Substitutions in a minibinder against a Geoglobus DUF2240 family protein

Target, the DUF2240 family protein or possibly one domain of it: MLKPTIASAFRSKGKKKMDRKELTYTLSFDLKYFSHETSKKVVDLAEKKGLLSEEDGLLTPSFSFEDIDVPPGFKPDVNRIFRSEDVFERLLDEISLKLGKERADVIREINTRQMELGNILDGEVVAILYALENGIDVRNYIGEVEEEIFKK

Starting binder, 91 residues: MKLSKKERKKEKKKLKKILKELPEKGGNPDDFKQIIEAIEKLAKPLKDEKLKKAAKLIVEALEKFEDEGDEEYFIIARIIVAQLFKRIEDS

Computed backbone of the complex, before any changes:
């Protein structure tokens, strides 16, 4: 859900780079996806998940946003965006600790793996795959992700 | 070749039912055969390279489950099937 949200913002402006203020404004006032404060949190979350990178005060998607399918009438669900963040955050912390890698490096590797898989899997699912490939126990996380996928 | 709109809806319903009926803990190979068959029926007419990659991931996870017995590989296969189903609905 977060990737379509970011892709929609950059495509609506026809830009590959935006500063944080402009991106926040696009989400809140132009697209009317969230309140201004919630839009700030969404931008922060996207950066935390490695979907945005910053260079010289400009944010750029770290993924091929032109390839993201954004359905007509798409409206992101705030509760789903931030619920997935809780699982992703905890899983990232576990991976970083167990492998002795910086969190930013773990995020980068997960996003690279996601792109290699054609961006068909959510970041949380790719993080589980990444953890399994590195011998990390995912029992405490996989159930929450499964519940999210199977709800109506 | 293309499935009709009715045929796609029927196959999606079958897959959804299979996914809901899969045991949360462990599974048997026959359940996975049905899932793979349903995905192949839905994915082949689309010729979607992303769907092919997802099907390959499902097969790989199931092979690891059969070889090593780790329940997590069965569960991740279920999750990938669910995400693939979502992509098929959107196509």
């Amino acid at each position: 859900m977060l990737k379509p949200t970011i892709a929609s913002a950059f495509r609506s402006k026809g830009k590959k780079k935006m500063d944080r203020k402009e991106l926040t404004y696009t989400l809140s006032f132009d697209l009317k996806y969230f309140s201004h404060e919630t839009s700030k949190k969404v931008v922060d979350l996207a950066e935390k998940k490695g979907l945005l990178s910053e260079e010289d005060g400009l944010l750029t998607p770290s993924f091929s946003f032109e390839d993201i399918d954004v359905p007509p009438g798409f409206k992101p669900d705030v509760n789903r965006i931030f619920r997935s963040e809780d699982v992703f955050e905890r899983l990232l912390d576990e991976i970083s600790l167990k492998l002795g890698k910086e969190r930013a490096d773990v995020i980068r590797e997960i996003n690279t793996r996601q792109m290699e898989l054609g961006n068909i899997l959510d970041g949380e699912v790719v993080a589980i795959l990444y953890a399994l490939e590195n011998g990390i126990d995912v029992r405490n996380y996989i159930g929450e992700v499964e519940e999210e996928i199977f709800k109506k | 070749m293309k499935l009709s709109k009715k045929e796609r809806k029927k196959e999606k319903k079958k897959l959804k039912k299979i996914l809901k009926e899969l045991p949360e803990k462990g599974g048997n190979p026959d359940d996975f055969k049905q899932i793979i068959e349903a995905i192949e029926k839905l994915a082949k007419p689309l010729k979607d390279e992303k769907l092919k990659k997802a099907a390959k991931l499902i097969v790989e996870a199931l092979e690891k489950f059969e070889d090593e017995g780790d329940e997590e590989y069965f569960i991740i296969a279920r999750i990938i099937v669910a995400q693939l189903f979502k992509r098929i609905e959107d196509s």

The target site combines helical residues, including L117, V125, L129, L132, R139, I142, E146, I149 and F150, with a loop carrying G118, I120, L121 and D122. The binder faces it mainly with helices 3 and 4. Residues numbered above 91 belong to the target, and lower numbers belong to the binder unless stated otherwise.

The structures here are computed, so read every effect on binding as a prediction. Each step is built on, and compared with, the best design so far, called the template.

1. Q83->I and R87->H, both in helix 4, are predicted to destabilize the complex severely. In the template, Q83 lies against L121, D122 and I149 and hydrogen-bonds to D122, including its backbone, while R87 bonds to the backbone of N119 and I120. Isoleucine cannot make side-chain hydrogen bonds, and histidine has less reach than arginine. The variant has no reliable placement on the target, and either change could be responsible.

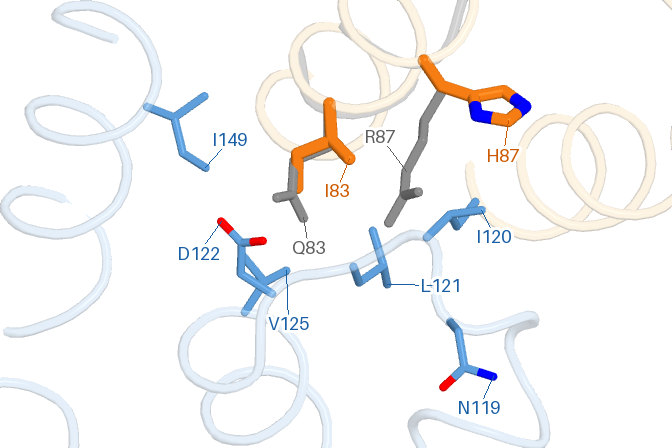
Q83->I and R87->H near target N119 to D122, V125 and I149, with old side chains gray, new ones orange and target residues blue. Throughout, dashed lines are the polar contacts of just the one model drawn; only those that persist from model to model count as bonds in the text.

2. K50->P in helix 3 is predicted to improve binding. The lysine rests on G118 and I120, whereas proline sits against L117 and G118. A compact, uncharged ring plausibly suits this nonpolar patch better. Elsewhere, binder D70 gains a salt bridge to R139, and I76 trades I128 for I142. This becomes the template.

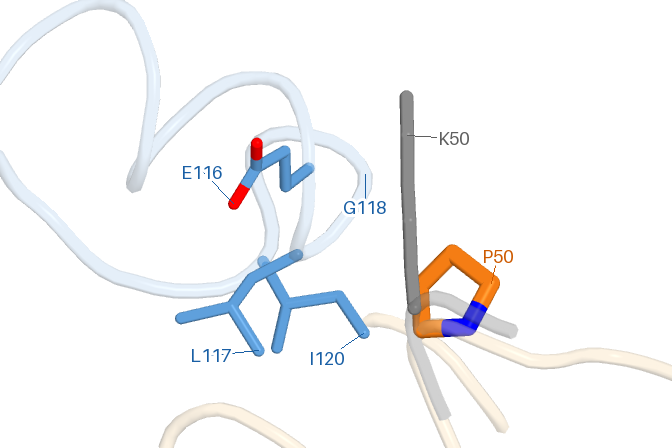
K50->P beside target E116, L117, G118 and I120, with the old binder overlaid on the new pose.

3. K53->Y with Q83->E comes out far behind in the prediction. K53, in helix 3, normally touches L117, but the new contacts are unknown because the variant's position is too uncertain. Glutamate at 83 gives up the amide's hydrogen-bond donor and would bring negative charge to D122. That is a likely problem, though the tyrosine may contribute.

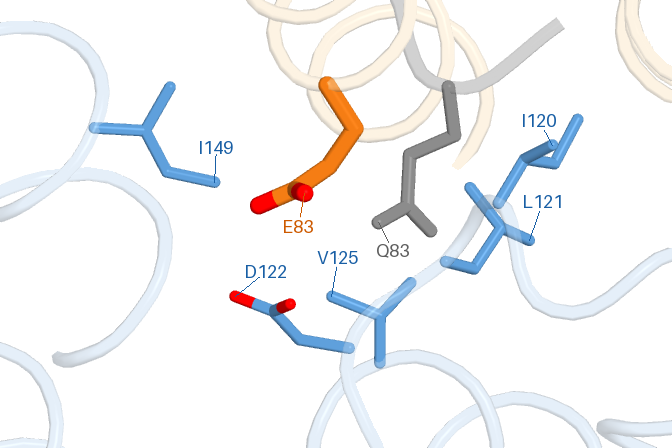
Q83->E with target I120, L121, D122, V125 and I149.

4. With E72->R and R87->E, at opposite ends of helix 4, predicted affinity is much lower. Position 72 moves from I142 toward L132 and stays beside R139, now positive against positive. Position 87 loses its I120 contact and puts a negative charge near D122. The salt bridge from binder D70 to R139 also disappears. Either charge reversal could be costly.

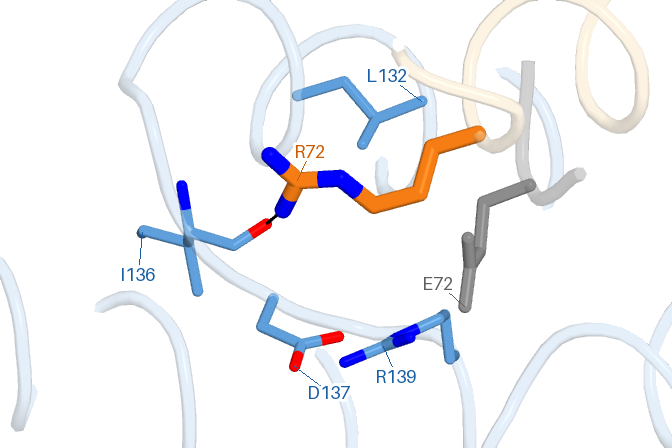
E72->R near target L132, I136, D137 and R139, with the old binder superimposed on the new pose.

5. L57->F plus R87->N is strongly disfavored by the calculation. In helix 3, phenylalanine keeps the leucine's contact with L117 and adds L129. Asparagine stays against I120 and hydrogen-bonds to its backbone. These apparent gains do not explain the loss. The ring may be too bulky, but its effect cannot be separated from the asparagine's.

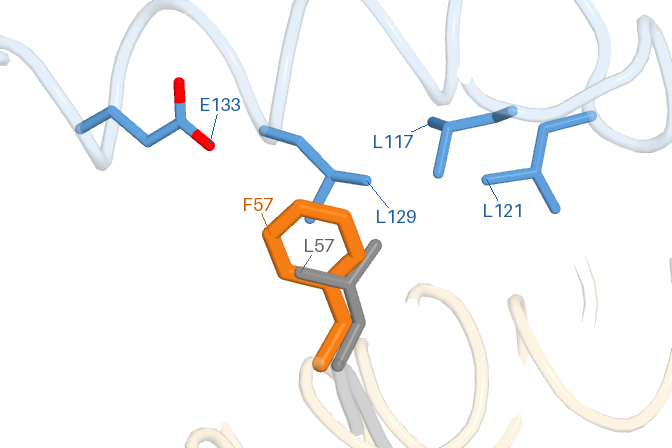
L57->F among target L117, L121, L129 and E133.

6. K53->E leaves predicted binding about the same. Both side chains touch L117, probably through the hydrocarbon stem they share, so the sign of the terminal charge seems to matter little. K53 stays.

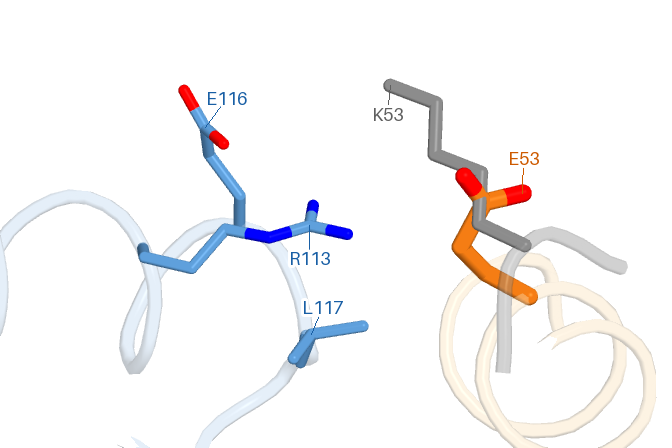
K53->E beside target R113, E116 and L117.

7. A54->V with R87->S comes out ahead in the prediction. In helix 3, alanine only grazes L117, while valine reaches both L117 and I120. Serine keeps the I120 contact that arginine makes in this template. Fuller hydrophobic packing at 54 is a reasonable explanation, although neither substitution is tested alone. Both enter the template.

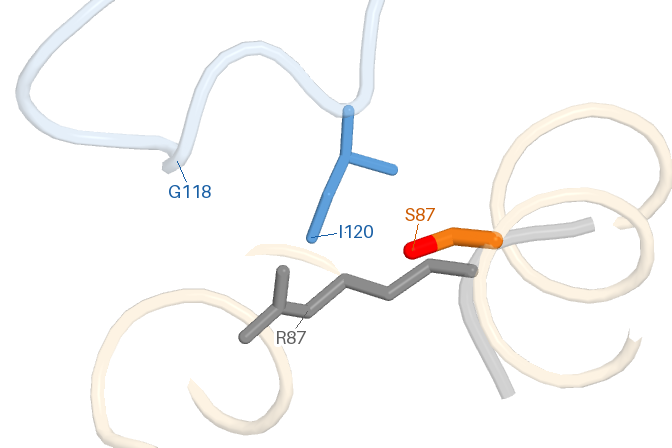
R87->S next to target G118 and I120.

8. D31->E makes no appreciable difference to predicted affinity. This helix 2 position has no lasting contact with the target in either form, and the extra methylene preserves the charge. The template is unchanged.

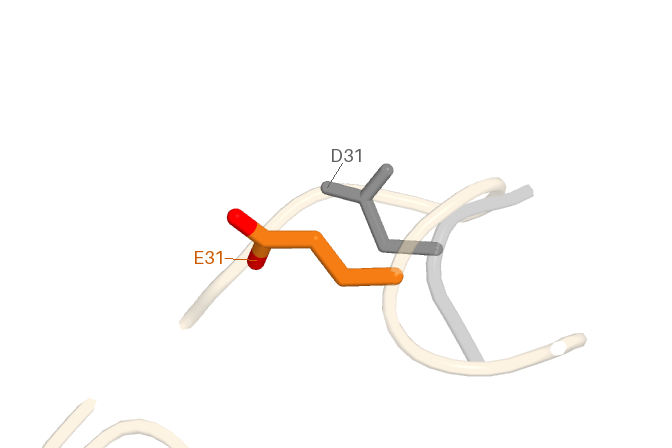
D31->E, with no target residue near enough to draw.

9. L51->Y in helix 3 comes out roughly level in the prediction. Leucine just brushes I120, and the larger tyrosine makes fuller contact with it. That added surface brings no clear benefit, so L51 remains.

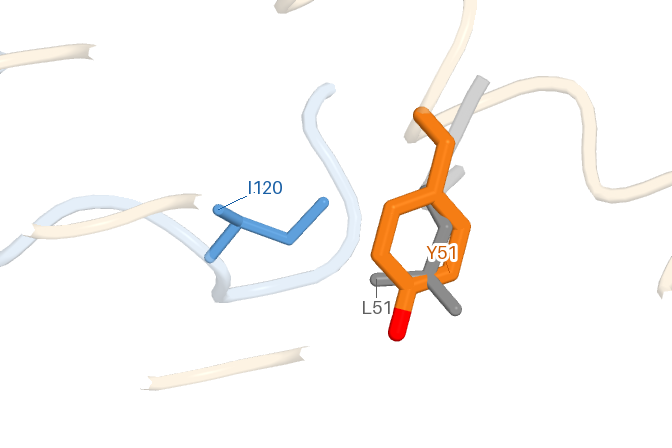
L51->Y beside target I120, with the old binder overlaid on the new pose.

10. K14->D in helix 1 is predicted to stabilize the complex substantially. Neither residue makes sustained contact with the target, and the only change at the interface is that K53 leaves L117, so the contacts do not explain the gain. An indirect effect on the binder's helices or charge distribution is possible. D14 joins the template.

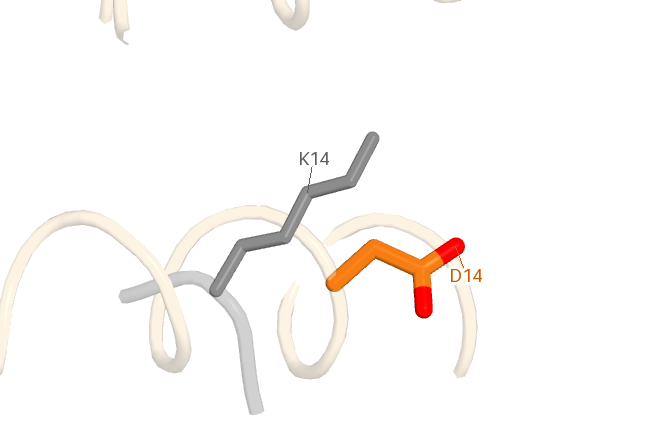
K14->D, with the old binder superimposed on the new pose and no target residue within drawing range.

11. A82->E in helix 4 is predicted to impair binding sharply. The small alanine sits against F150. Glutamate touches both I149 and F150, while binder R78 gains contact with F150 and I79 loses V145. A larger, charged group probably fits this hydrophobic surface poorly and disturbs neighboring packing.

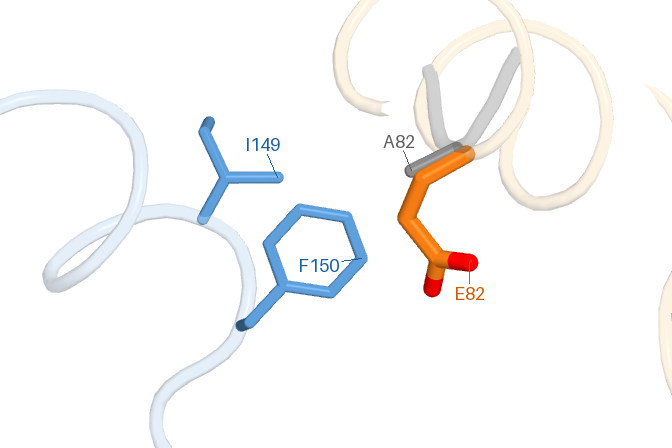
A82->E against target I149 and F150.

12. For I35->V with E72->Q, predicted affinity is lower. Position 35, in helix 2, is away from the target before and after. Glutamine at 72 exchanges the R139 salt bridge and I142 contact for hydrogen bonds to the backbone of V138 and R139. This pair alone cannot tell us which substitution matters, and neither is kept.

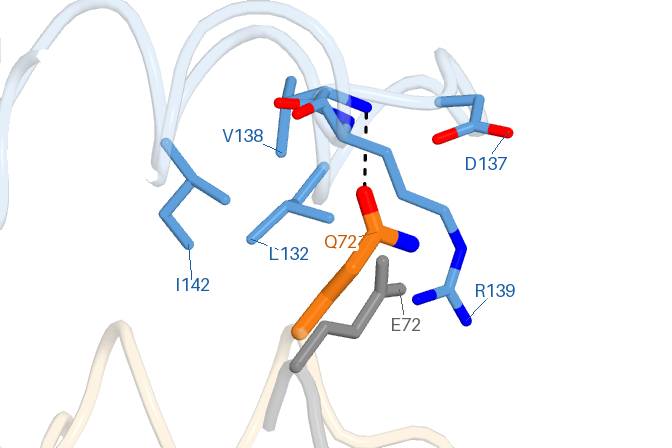
E72->Q near target L132, D137, V138, R139 and I142.

13. K25->D, in a binder loop, falls far behind in the prediction. Neither side chain engages the target. Elsewhere, E72 loses I142 and L84 loses I120, while R78 gains a salt bridge to E146, leaving no clear explanation. Given the opposite result of the same exchange at 14, overall charge is unlikely to be the whole story.

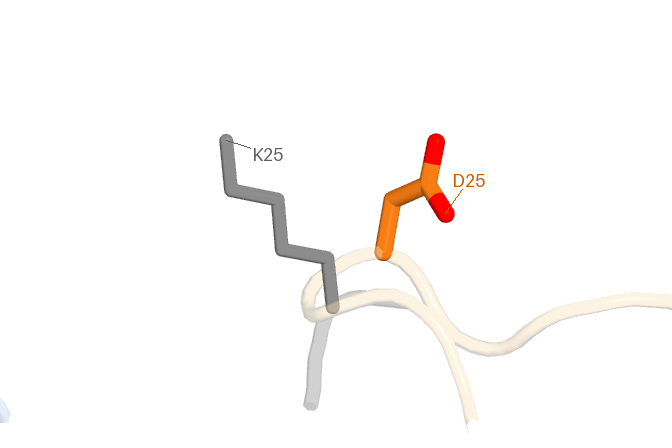
K25->D, with the old binder overlaid on the new pose and no target residue close enough to show.

14. S4->T together with E89->K is about neutral in the calculation. Position 4 lies in a loop at the binder's beginning and 89 near the end of helix 4. Neither holds a contact with the target before or after, consistent with the small effect. Neither substitution is carried forward.

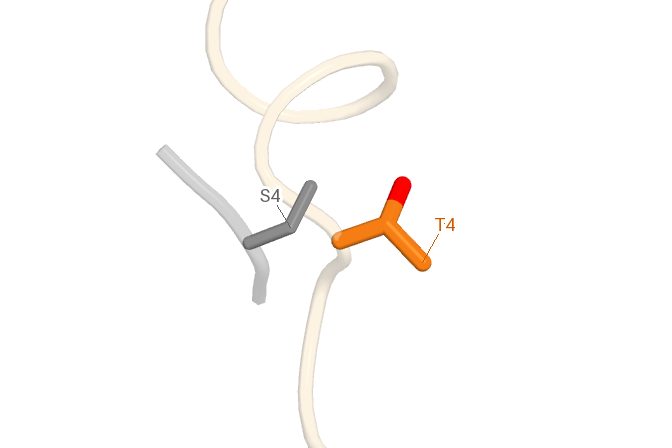
S4->T, with no target residue in drawing range.

15. Q83->H is predicted to weaken binding greatly. Histidine still touches L121, D122 and I149, keeps a hydrogen bond to D122 and adds I120. However, it loses glutamine's bond to the D122 backbone and its contact with V125, while L84 comes away from I120. This single substitution suggests that the amide's precise geometry matters, which also fits steps 1 and 3.

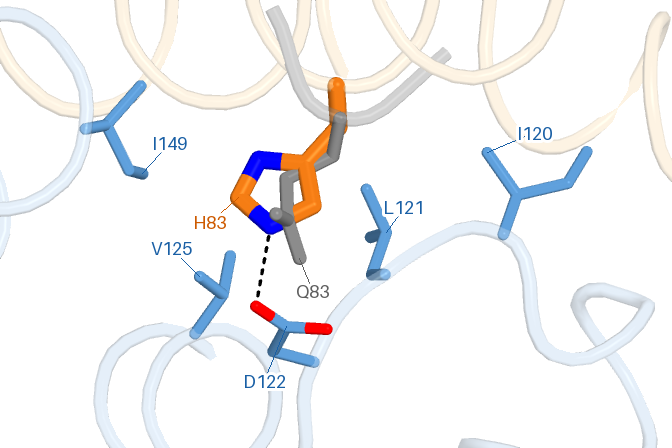
Q83->H among target I120, L121, D122, V125 and I149.

16. The calculation strongly disfavors K86->F in helix 4. The lysine lies near the target's R80, another positive charge, so replacing it might look helpful. Yet phenylalanine only skims that arginine and I149. It may leave a hydrophobic ring exposed with little packing in return.

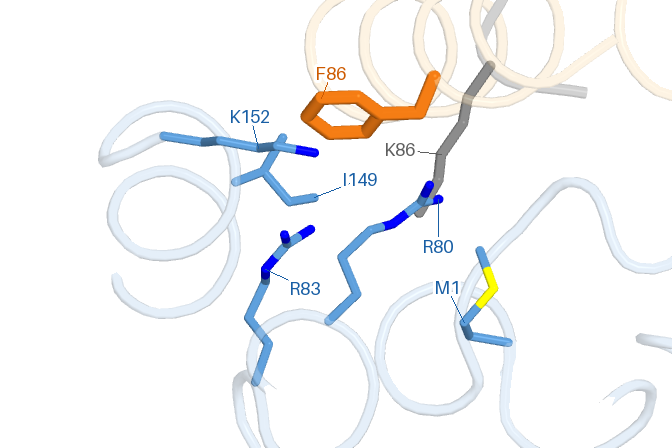
K86->F near target M1, R80, R83, I149 and K152.

17. D90->Q at the end of helix 4 leaves the prediction essentially unchanged. Aspartate has only a glancing contact with the target's P71, and glutamine has no persistent one. Neither that contact nor the charge appears important, and D90 stays.

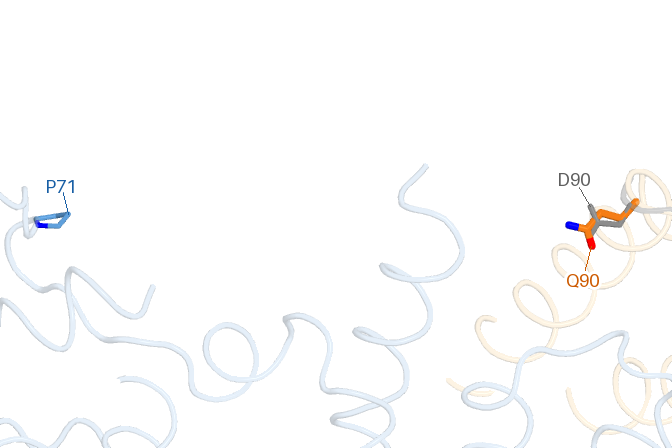
D90->Q near target P71.

18. E72->Q on its own has little effect on predicted affinity. Glutamine again gives up the R139 salt bridge and bonds to the backbone of V138 and R139, which may compensate. The loss in step 12 therefore points to I35->V, perhaps through looser packing within the binder, or to the combination. The template keeps E72.

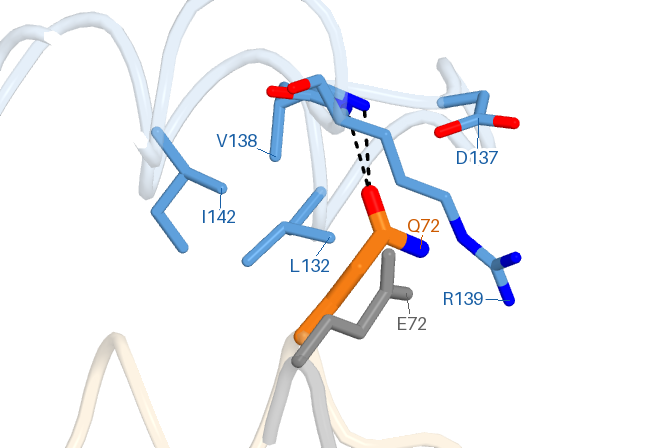
E72->Q with target L132, D137, V138, R139 and I142.

The best design overall is the template from step 10, carrying K14->D, K50->P, A54->V and R87->S. It comes out far ahead of the start in the prediction, with a confidently modeled interface.

Final binder: MKLSKKERKKEKKDLKKILKELPEKGGNPDDFKQIIEAIEKLAKPLKDEPLKKVAKLIVEALEKFEDEGDEEYFIIARIIVAQLFKSIEDS

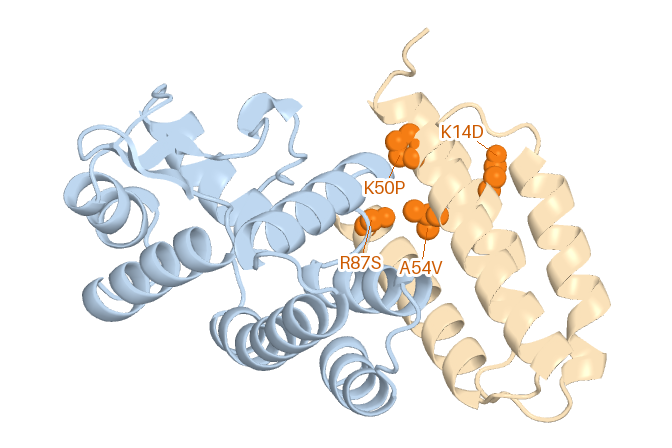
The final complex, with the target pale blue, the binder pale orange and side chains that differ from the start as orange spheres.

For this target, the predictions favor a hydrophobic helix 4 face anchored by glutamine at 83, hydrogen-bonded to D122 and its backbone. I75, I76, I79 and I80 cover the surface running from L121 and V125 to I142 and V145, though they are never varied here. Alanine at 82 suits F150. In helix 3, compact nonpolar P50 and V54 join L57 around L117, with V54 also reaching I120. Serine at 87 is favored in combination with V54, and position 72 accepts glutamate or glutamine beside R139. Away from the interface, the predictions prefer D14 and K25 for reasons the contacts do not reveal.

The calculations argue against replacing Q83, putting glutamate at 82 or putting phenylalanine at 86. Less certainly, because the evidence comes from paired substitutions, they also discourage placing like charges beside R139 and D122, enlarging L57 or trimming I35.